Shaping a nanobody against a DUF2442 domain-containing protein

The nanobody covers a surface of the DUF2442 domain-containing protein where an extended loop, a strand and a helix come together, mixing aromatic and aliphatic side chains with acidic ones.

Target: MDRLLHPSSADIAGGYHTADPLTWPPEFVLAVTAVEHVAAHRLRLTFSDGYAREIDFEPFLTSSVHPQIRQFLDLENFLDFRLEDGDLVWGEYELCFAIADLYTGQL

Starting nanobody: QVQLVESGGGLVRPGGSLRLSCAASGSTSNILVMGWYRQAPGKQRELVARIDDTGITEYADSVKGRFTISRDNAKNAVYLQMNSLKPEDTAVYYCNAVRLSRQLLLYWGQGTQVTVSS

Structure prediction before any mutation:
């Protein structure tokens, strides 16, 4: 199990080795940890570092010519999102985004 | 494999200033974001400031106008100038970095204590 190096209220003020190459921490893959609908096609995403960003998905959806993407302009379809293993997903992965694109806001 | 080492914490009176430093070593290519988070006892960790590789910054509302983040890409270092410090700024301050490889990789420092007290 990977040890988290960022502090939580339950963790670790100074309990782990510092600056020792033999104990370099496992790298953590950044993930989406929470999603909140704000309005329309806007979602607020929280990432595993605690950073949060609001993203407007409408420009991406309207710019696509593919019907399987454009179906998510319908809000009922759009609001049926979920988190799967830290990824934001719709349907059977008909709509999903790389974490880097979500984190930078560059869809 | 990136290692982050913070320095510059300490005890300061209200209204005082401190400058935190964080240096990254190891595989430091493509560090997209560096930043500072803080955690006070009994509270959740919160963002203080972050700066991306193009110099765009974001600050928590509670520190805007008082804190300034800066980044030296040649040294892979990030700095937090903290002015007009208040007792509510008392916390452990943690440096972080997000690096792009095949995935986004997240790294944390060990933390440095900042105490603002009369």
């Amino acid at each position: 199990m990977d040890r988290l190096l960022h502090p939580s209220s339950a963790d670790i003020a100074g309990g782990y080795h510092t600056a020792d190459p033999l104990t370099w921490p496992p790298e953590f893959v950044l993930a989406v940890t929470a999603v909140e609908h704000v309005a329309a096609h806007r979602l607020r995403l929280t990432f595993s570092d605690g950073y949060a960003r609001e993203i407007d998905f409408e420009p991406f959806l309207t710019s696509s010519v593919h019907p399987q993407i454009r179906q998510f302009l319908d809000l009922e379809n759009f609001l049926d999102f979920r988190l799967e293993d830290g990824d934001l997903v719709w349907g059977e992965y008909e709509l999903c985004f790389a974490i880097a694109d979500l984190y930078t806001g560059q869809l | 494999q990136v290692q982050l080492v913070e320095s510059g914490g300490g005890l300061v009176r209200p209204g005082g200033s401190l400058r935190l430093s964080c240096a990254a070593s190891g595989s430091t290519s493509n560090i997209l974001v560096m930043g500072w988070y803080r955690q006070a006892p009994g509270k959740q960790r919160e963002l203080v400031a972050r700066i991306d590789d193009t110099g765009i910054t974001e600050y928590a509302d509670s520190v805007k106008g008082r804190f300034t983040i800066s980044r030296d890409n040649a040294k892979n270092a990030v700095y937090l100038q903290m002015n007009s410090l208040k007792p509510e700024d008392t916390a452990v301050y943690y440096c972080n970095a997000v690096r792009l490889s095949r995935q986004l990789l997240l790294y944390w420092g060990q933390g440095t204590q900042v105490t603002v007290s009369s």

All structures and effects here are computed predictions, untested by experiment. Numbering is sequential along each chain and follows no antibody scheme. Each step makes substitutions in the binder of the working design, the best so far, and they are kept only where stated.

Step 1. Q: What comes of changing arginine 99 to lysine and leucine 105 to alanine? A: Predicted binding is much weaker. Arg99 forms a salt bridge with target Glu27, and Leu105 rests against target Glu27 and Val29. The shorter replacements may reach this loop poorly, but the variant cannot be placed reliably.

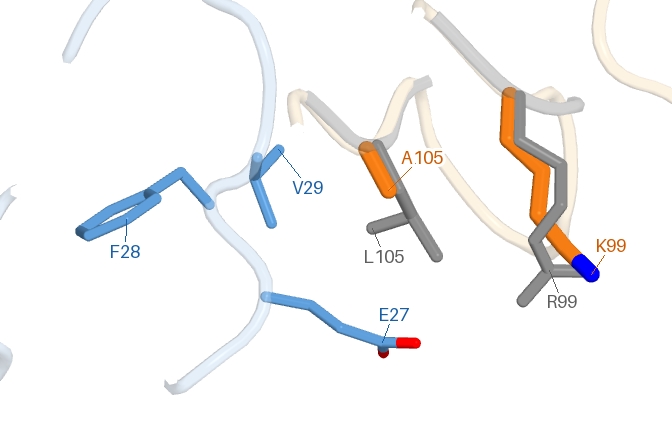
Arginine 99 to lysine and leucine 105 to alanine, with old side chains gray, new ones orange, and target Glu27, Phe28 and Val29 blue. In every panel, a dashed line is a polar contact in that particular model; the discussion ignores those that don't recur across predictions.

Step 2. Q: How about serine 27 to leucine with tyrosine 107 to phenylalanine? A: Predicted binding is stronger, and both are kept. Lacking the hydroxyl, residue 107 trades a hydrogen bond to target Glu27 for aromatic packing against target Trp24 and Phe28. Leu27 only grazes the target. The binder also shifts, bringing its Arg99 and Ser101 to target Asp20, so the gain has several possible sources.

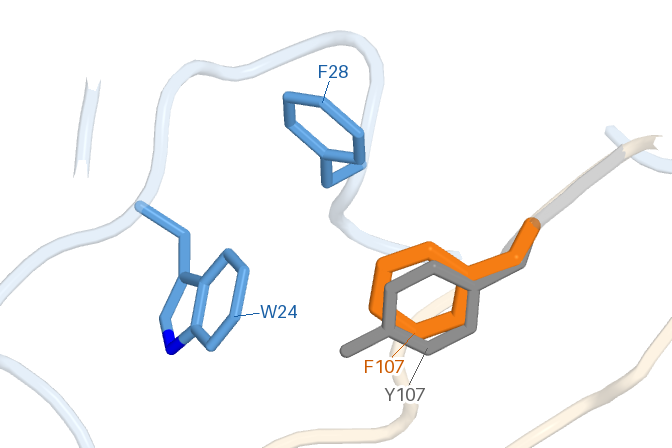
Tyrosine 107 to phenylalanine, beside target Trp24 and Phe28.

Step 3. Q: What follows from arginine 50 to leucine and arginine 99 to proline? A: The model predicts far weaker binding, with no dependable placement. Leucine cannot supply Arg50's hydrogen bonds to target Tyr51 and Tyr103, nor proline Arg99's salt bridge to target Asp20. Either loss could matter.

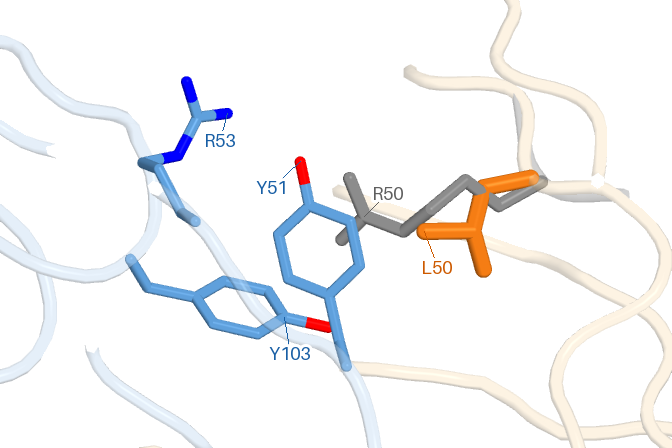
Arginine 50 to leucine, near target Tyr51, Arg53 and Tyr103.

Step 4. Q: And glutamate 58 to aspartate with phenylalanine 107 to tyrosine? A: Binding is predicted to weaken. Asp58, one carbon shorter, loses the hydrogen bond to target Tyr51 and hardly reaches it. Tyr107 leaves the target's aromatic rings for its Glu27, and the shifted binder loses its links to target Asp20.

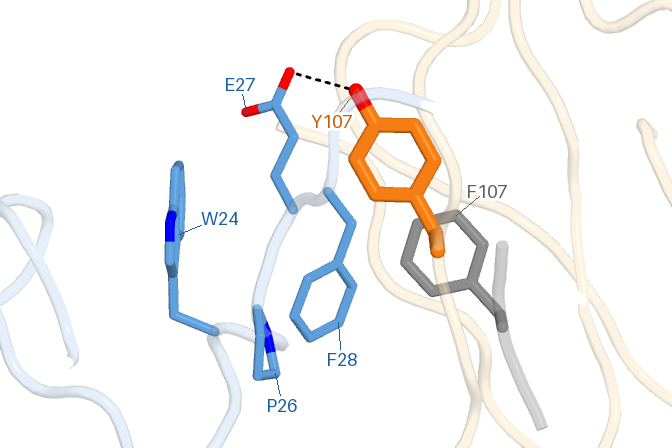
Phenylalanine 107 to tyrosine, with target Trp24, Glu27 and Phe28.

Step 5. Q: What do arginine 102 to serine and glutamine 103 to arginine do? A: They weaken predicted binding. Ser102 gives up a faint contact with target Leu22, while Arg103 lies against target Val29 as the glutamine does. These contacts do little to explain the result.

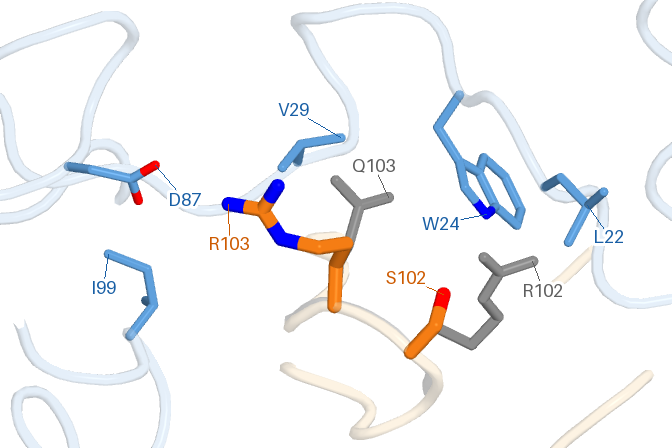
Arginine 102 to serine and glutamine 103 to arginine, near target Leu22 and Val29.

Step 6. Q: How do leucine 32 to isoleucine and valine 98 to threonine fare? A: Predicted binding is far weaker, and the complex becomes uncertain. Leu32 only brushes target Tyr103 and Thr104, while Val98 packs against that tyrosine. A hydroxyl may suit this contact poorly, or the different branching at 32 may disturb CDR1.

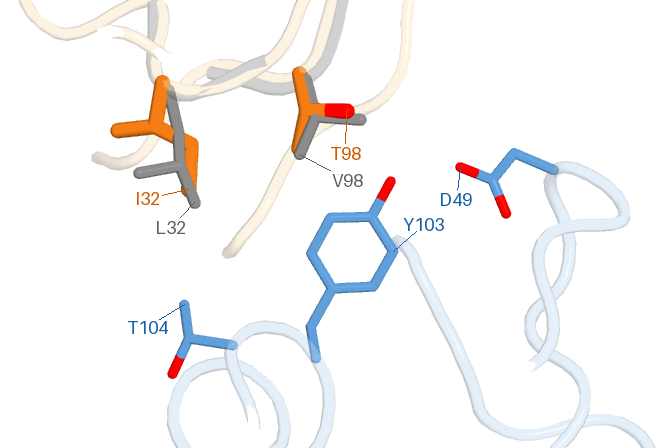
Leucine 32 to isoleucine and valine 98 to threonine, near target Tyr103 and Thr104.

Step 7. Q: What about leucine 106 to alanine and phenylalanine 107 to valine? A: This pair strengthens predicted binding and joins the working design. Ala106 keeps the backbone hydrogen bond to target Phe28 and now packs against that residue instead of target Asp49, a charged partner that may suit leucine poorly. Val107 lies against target Glu27. The smaller side chains may let the binder resettle, as its framework Gln3 and Val5 now reach target Trp24.

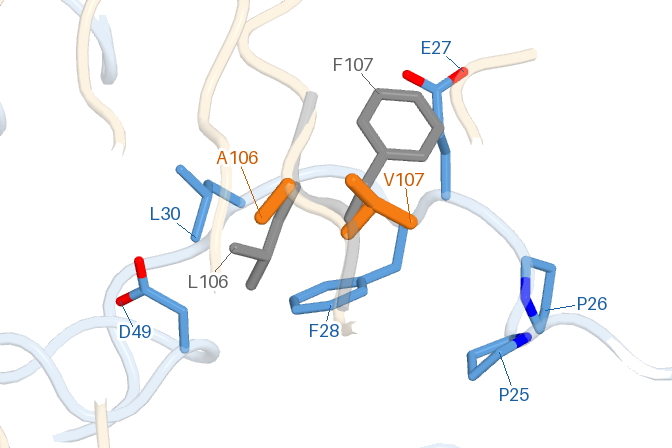
Leucine 106 to alanine and phenylalanine 107 to valine, with target Glu27, Phe28, Leu30 and Asp49.

Step 8. Q: What happens with leucine 104 to tyrosine and leucine 105 to proline? A: Much weaker binding is predicted, without a trustworthy structure. Leu104 pairs its backbone with target Leu30 and nestles among target Leu30, Ile99, Ala100 and Tyr103. Tyrosine may crowd this patch, and proline may distort the paired backbone.

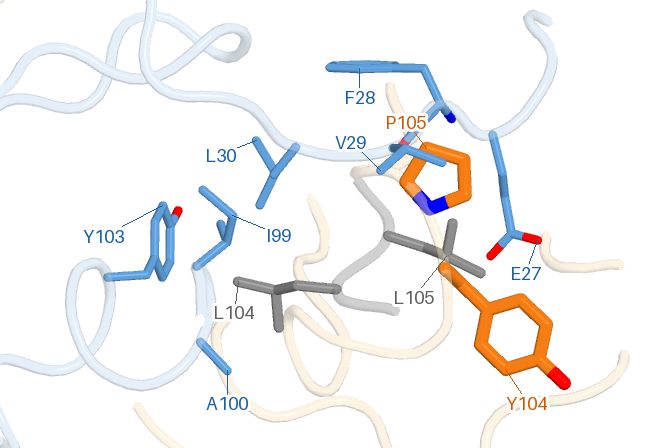
Leucine 104 to tyrosine and leucine 105 to proline, near target Val29, Leu30 and Ile99.

Step 9. Q: Where do arginine 50 to leucine and leucine 105 to phenylalanine lead? A: To far weaker predicted binding. Phe105 still meets target Glu27 and Val29, but Leu50 touches target Tyr51 without hydrogen bonding to either target tyrosine. That suggests a cost at 50, although the binder also shifts and its Gln110 loses target Thr23 and Trp24.

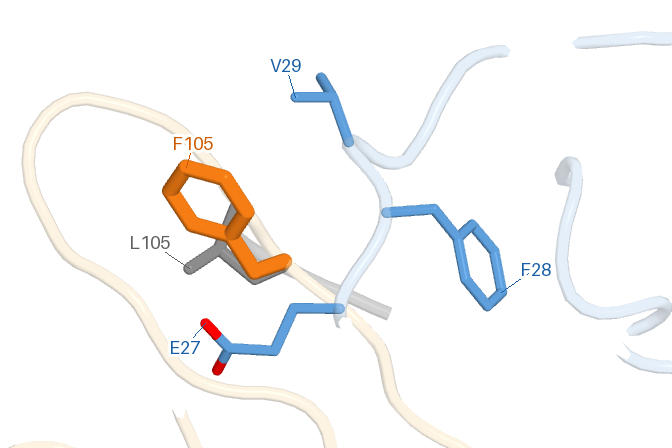
Leucine 105 to phenylalanine, beside target Glu27, Phe28 and Val29.

Step 10. Q: What of glutamate 58 to valine with arginine 99 to glycine? A: Predicted binding weakens sharply, leaving no clear bound arrangement. The substitutions remove the groups that hydrogen bond to target Tyr51 and pair with target Glu27, probably loosening two separate parts of the interface.

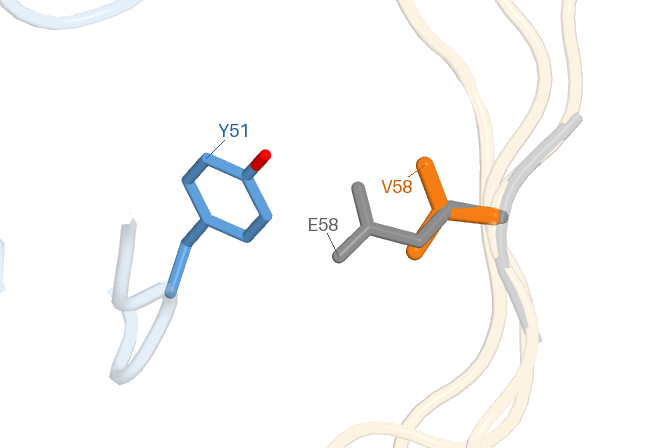
Glutamate 58 to valine, beside target Tyr51.

Step 11. Q: How does the design take arginine 50 to glutamine and leucine 104 to serine? A: Its predicted binding is much weaker and its position unresolved. Glutamine may be too short to bridge the target's tyrosines, and small, polar serine offers little to the hydrophobic patch around target Leu30.

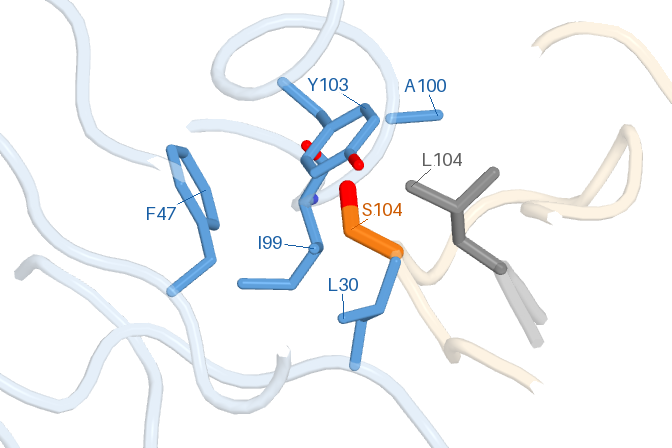
Leucine 104 to serine, among target Leu30, Ile99, Ala100 and Tyr103.

Step 12. Q: And arginine 50 to lysine with leucine 104 to phenylalanine? A: Modelled binding is far weaker, with no reliable complex. Keeping the charge at 50 and hydrophobicity at 104 is not enough. Shape may matter, since lysine lacks arginine's flat, branched tip and phenylalanine is bulkier than leucine.

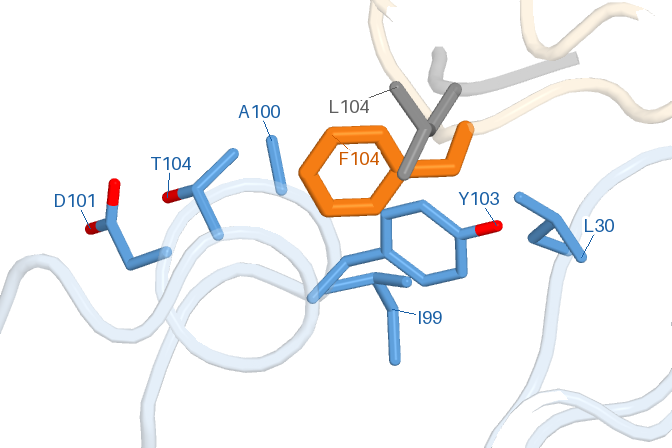
Leucine 104 to phenylalanine, near target Leu30, Ile99 and Tyr103.

Step 13. Q: What results from arginine 50 to aspartate and asparagine 96 to leucine? A: Predicted binding weakens greatly, and no convincing fit emerges. Short, acidic aspartate is unlikely to reproduce Arg50's hydrogen bonds. Asn96 only skims target Asp49, where leucine may be a poor neighbour for the charge.

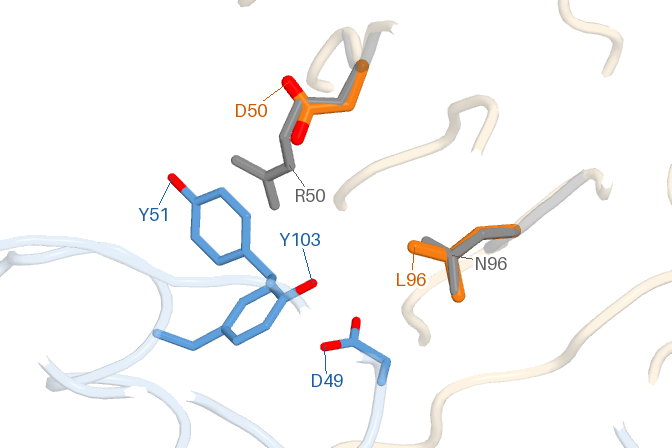
Arginine 50 to aspartate and asparagine 96 to leucine, with target Asp49, Tyr51 and Tyr103.

Step 14. Q: What about arginine 50 to phenylalanine and glutamate 58 to arginine? A: Binding is computed to be much weaker, with the new contacts uncertain. Both original residues hydrogen bond to target Tyr51, so replacing them together probably dismantles the polar network around it.

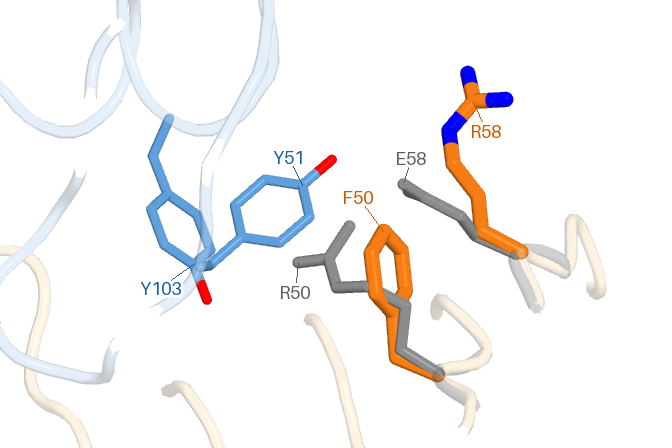
Arginine 50 to phenylalanine and glutamate 58 to arginine, near target Tyr51 and Tyr103.

Step 15. Q: How do serine 101 to alanine and leucine 104 to valine fare? A: Predicted binding is stronger, and both carry forward. Residue 101 has no steady contact before or after. Val104 retains the backbone bond and the packing with target Leu30, Ile99 and Ala100, but leaves target Tyr103. As the binder shifts, its Val33 packs against that tyrosine and its Arg50 bonds to the tyrosine's backbone. The smaller valine may make room for this.

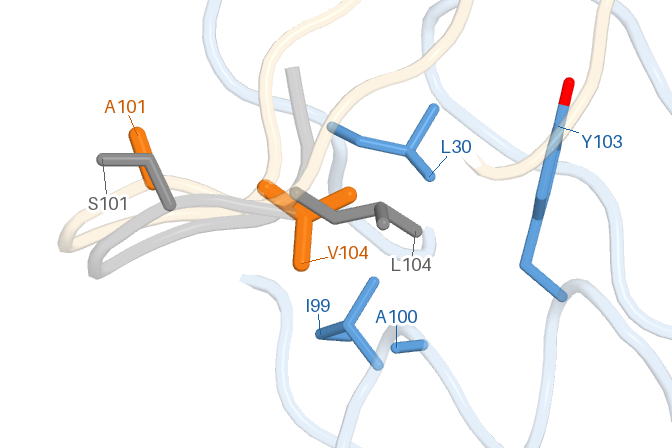
Serine 101 to alanine and leucine 104 to valine, with target Leu30, Ile99, Ala100 and Tyr103.

Step 16. Q: What do valine 33 to alanine and alanine 106 to leucine bring? A: Much weaker predicted binding. Ala33 scarcely reaches target Tyr103, and Leu106 again meets target Leu30 and Asp49. The binder moves, gaining some framework contacts but losing those of its Val2, Val5 and Leu47. This fits a preference for a small residue at 106 without isolating it.

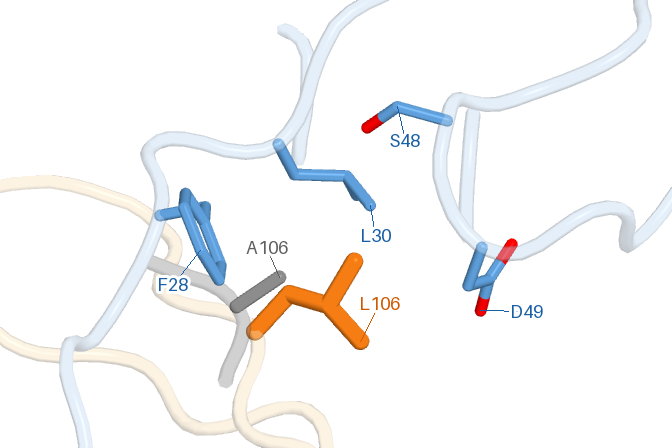
Alanine 106 to leucine, beside target Phe28, Leu30 and Asp49.

Step 17. Q: What follows from arginine 50 to leucine with leucine 105 to lysine? A: The prediction is far weaker binding. Leu50 still touches target Tyr51, but the hydrogen bonds and the contact with target Tyr103 disappear. Lys105 trades target Val29 for Phe28 and lies against target Glu27 without forming a salt bridge.

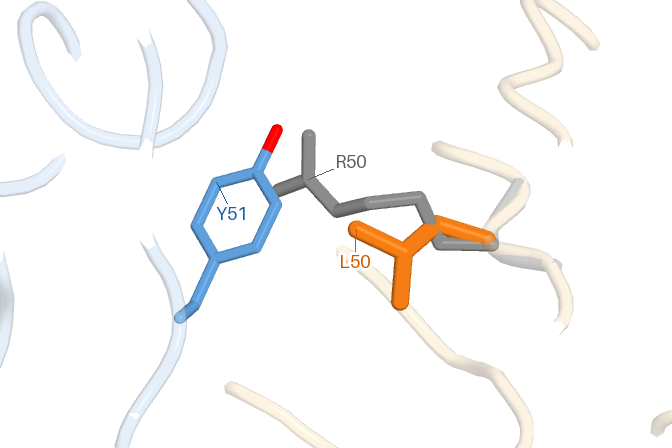
Arginine 50 to leucine, beside target Tyr51.

Step 18. Q: How about arginine 50 to threonine and valine 104 to arginine? A: Predicted binding is much weaker, and the binder finds no definite position. Threonine probably cannot span the target's tyrosines, while arginine would put a long, charged chain into a hydrophobic patch.

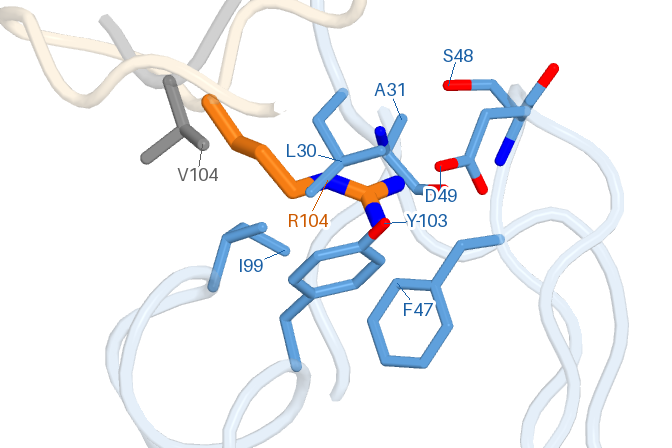
Valine 104 to arginine, near target Leu30, Ile99 and Tyr103.

The best design comes from step 15, with predicted binding far stronger than at the start and a confidently modelled interface. It carries serine 27 to leucine, serine 101 to alanine, leucine 104 to valine, leucine 106 to alanine and tyrosine 107 to valine.

Final nanobody: QVQLVESGGGLVRPGGSLRLSCAASGLTSNILVMGWYRQAPGKQRELVARIDDTGITEYADSVKGRFTISRDNAKNAVYLQMNSLKPEDTAVYYCNAVRLARQVLAVWGQGTQVTVSS

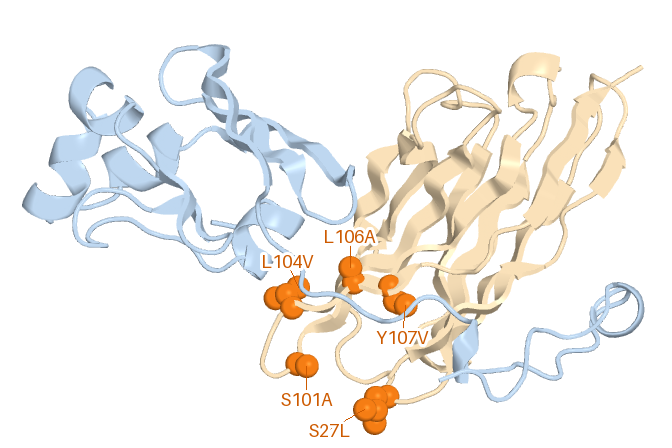
The final complex, with the target pale blue, the binder pale orange and side chains that differ from the start as orange spheres.

What does this target want from a binder? Every step pairs two substitutions, so preferences at single positions are inferences. The predictions favor a CDR3 whose backbone pairs with target Leu30 and Phe28, using a compact aliphatic residue at 104 and a small one at 106. Binder Leu105 and Val107 pack along the same loop, and Arg99 supplies a positive partner for target Glu27.

Around target Tyr51 and Tyr103, the predictions favor the long hydrogen-bonding side chains of binder Arg50 and Glu58, with valines at 33 and 98, while the framework covers target Trp24. They argue against replacing Arg50, shortening residues 58 or 99, placing aromatic or polar side chains at 104, and introducing proline at 99 or 105.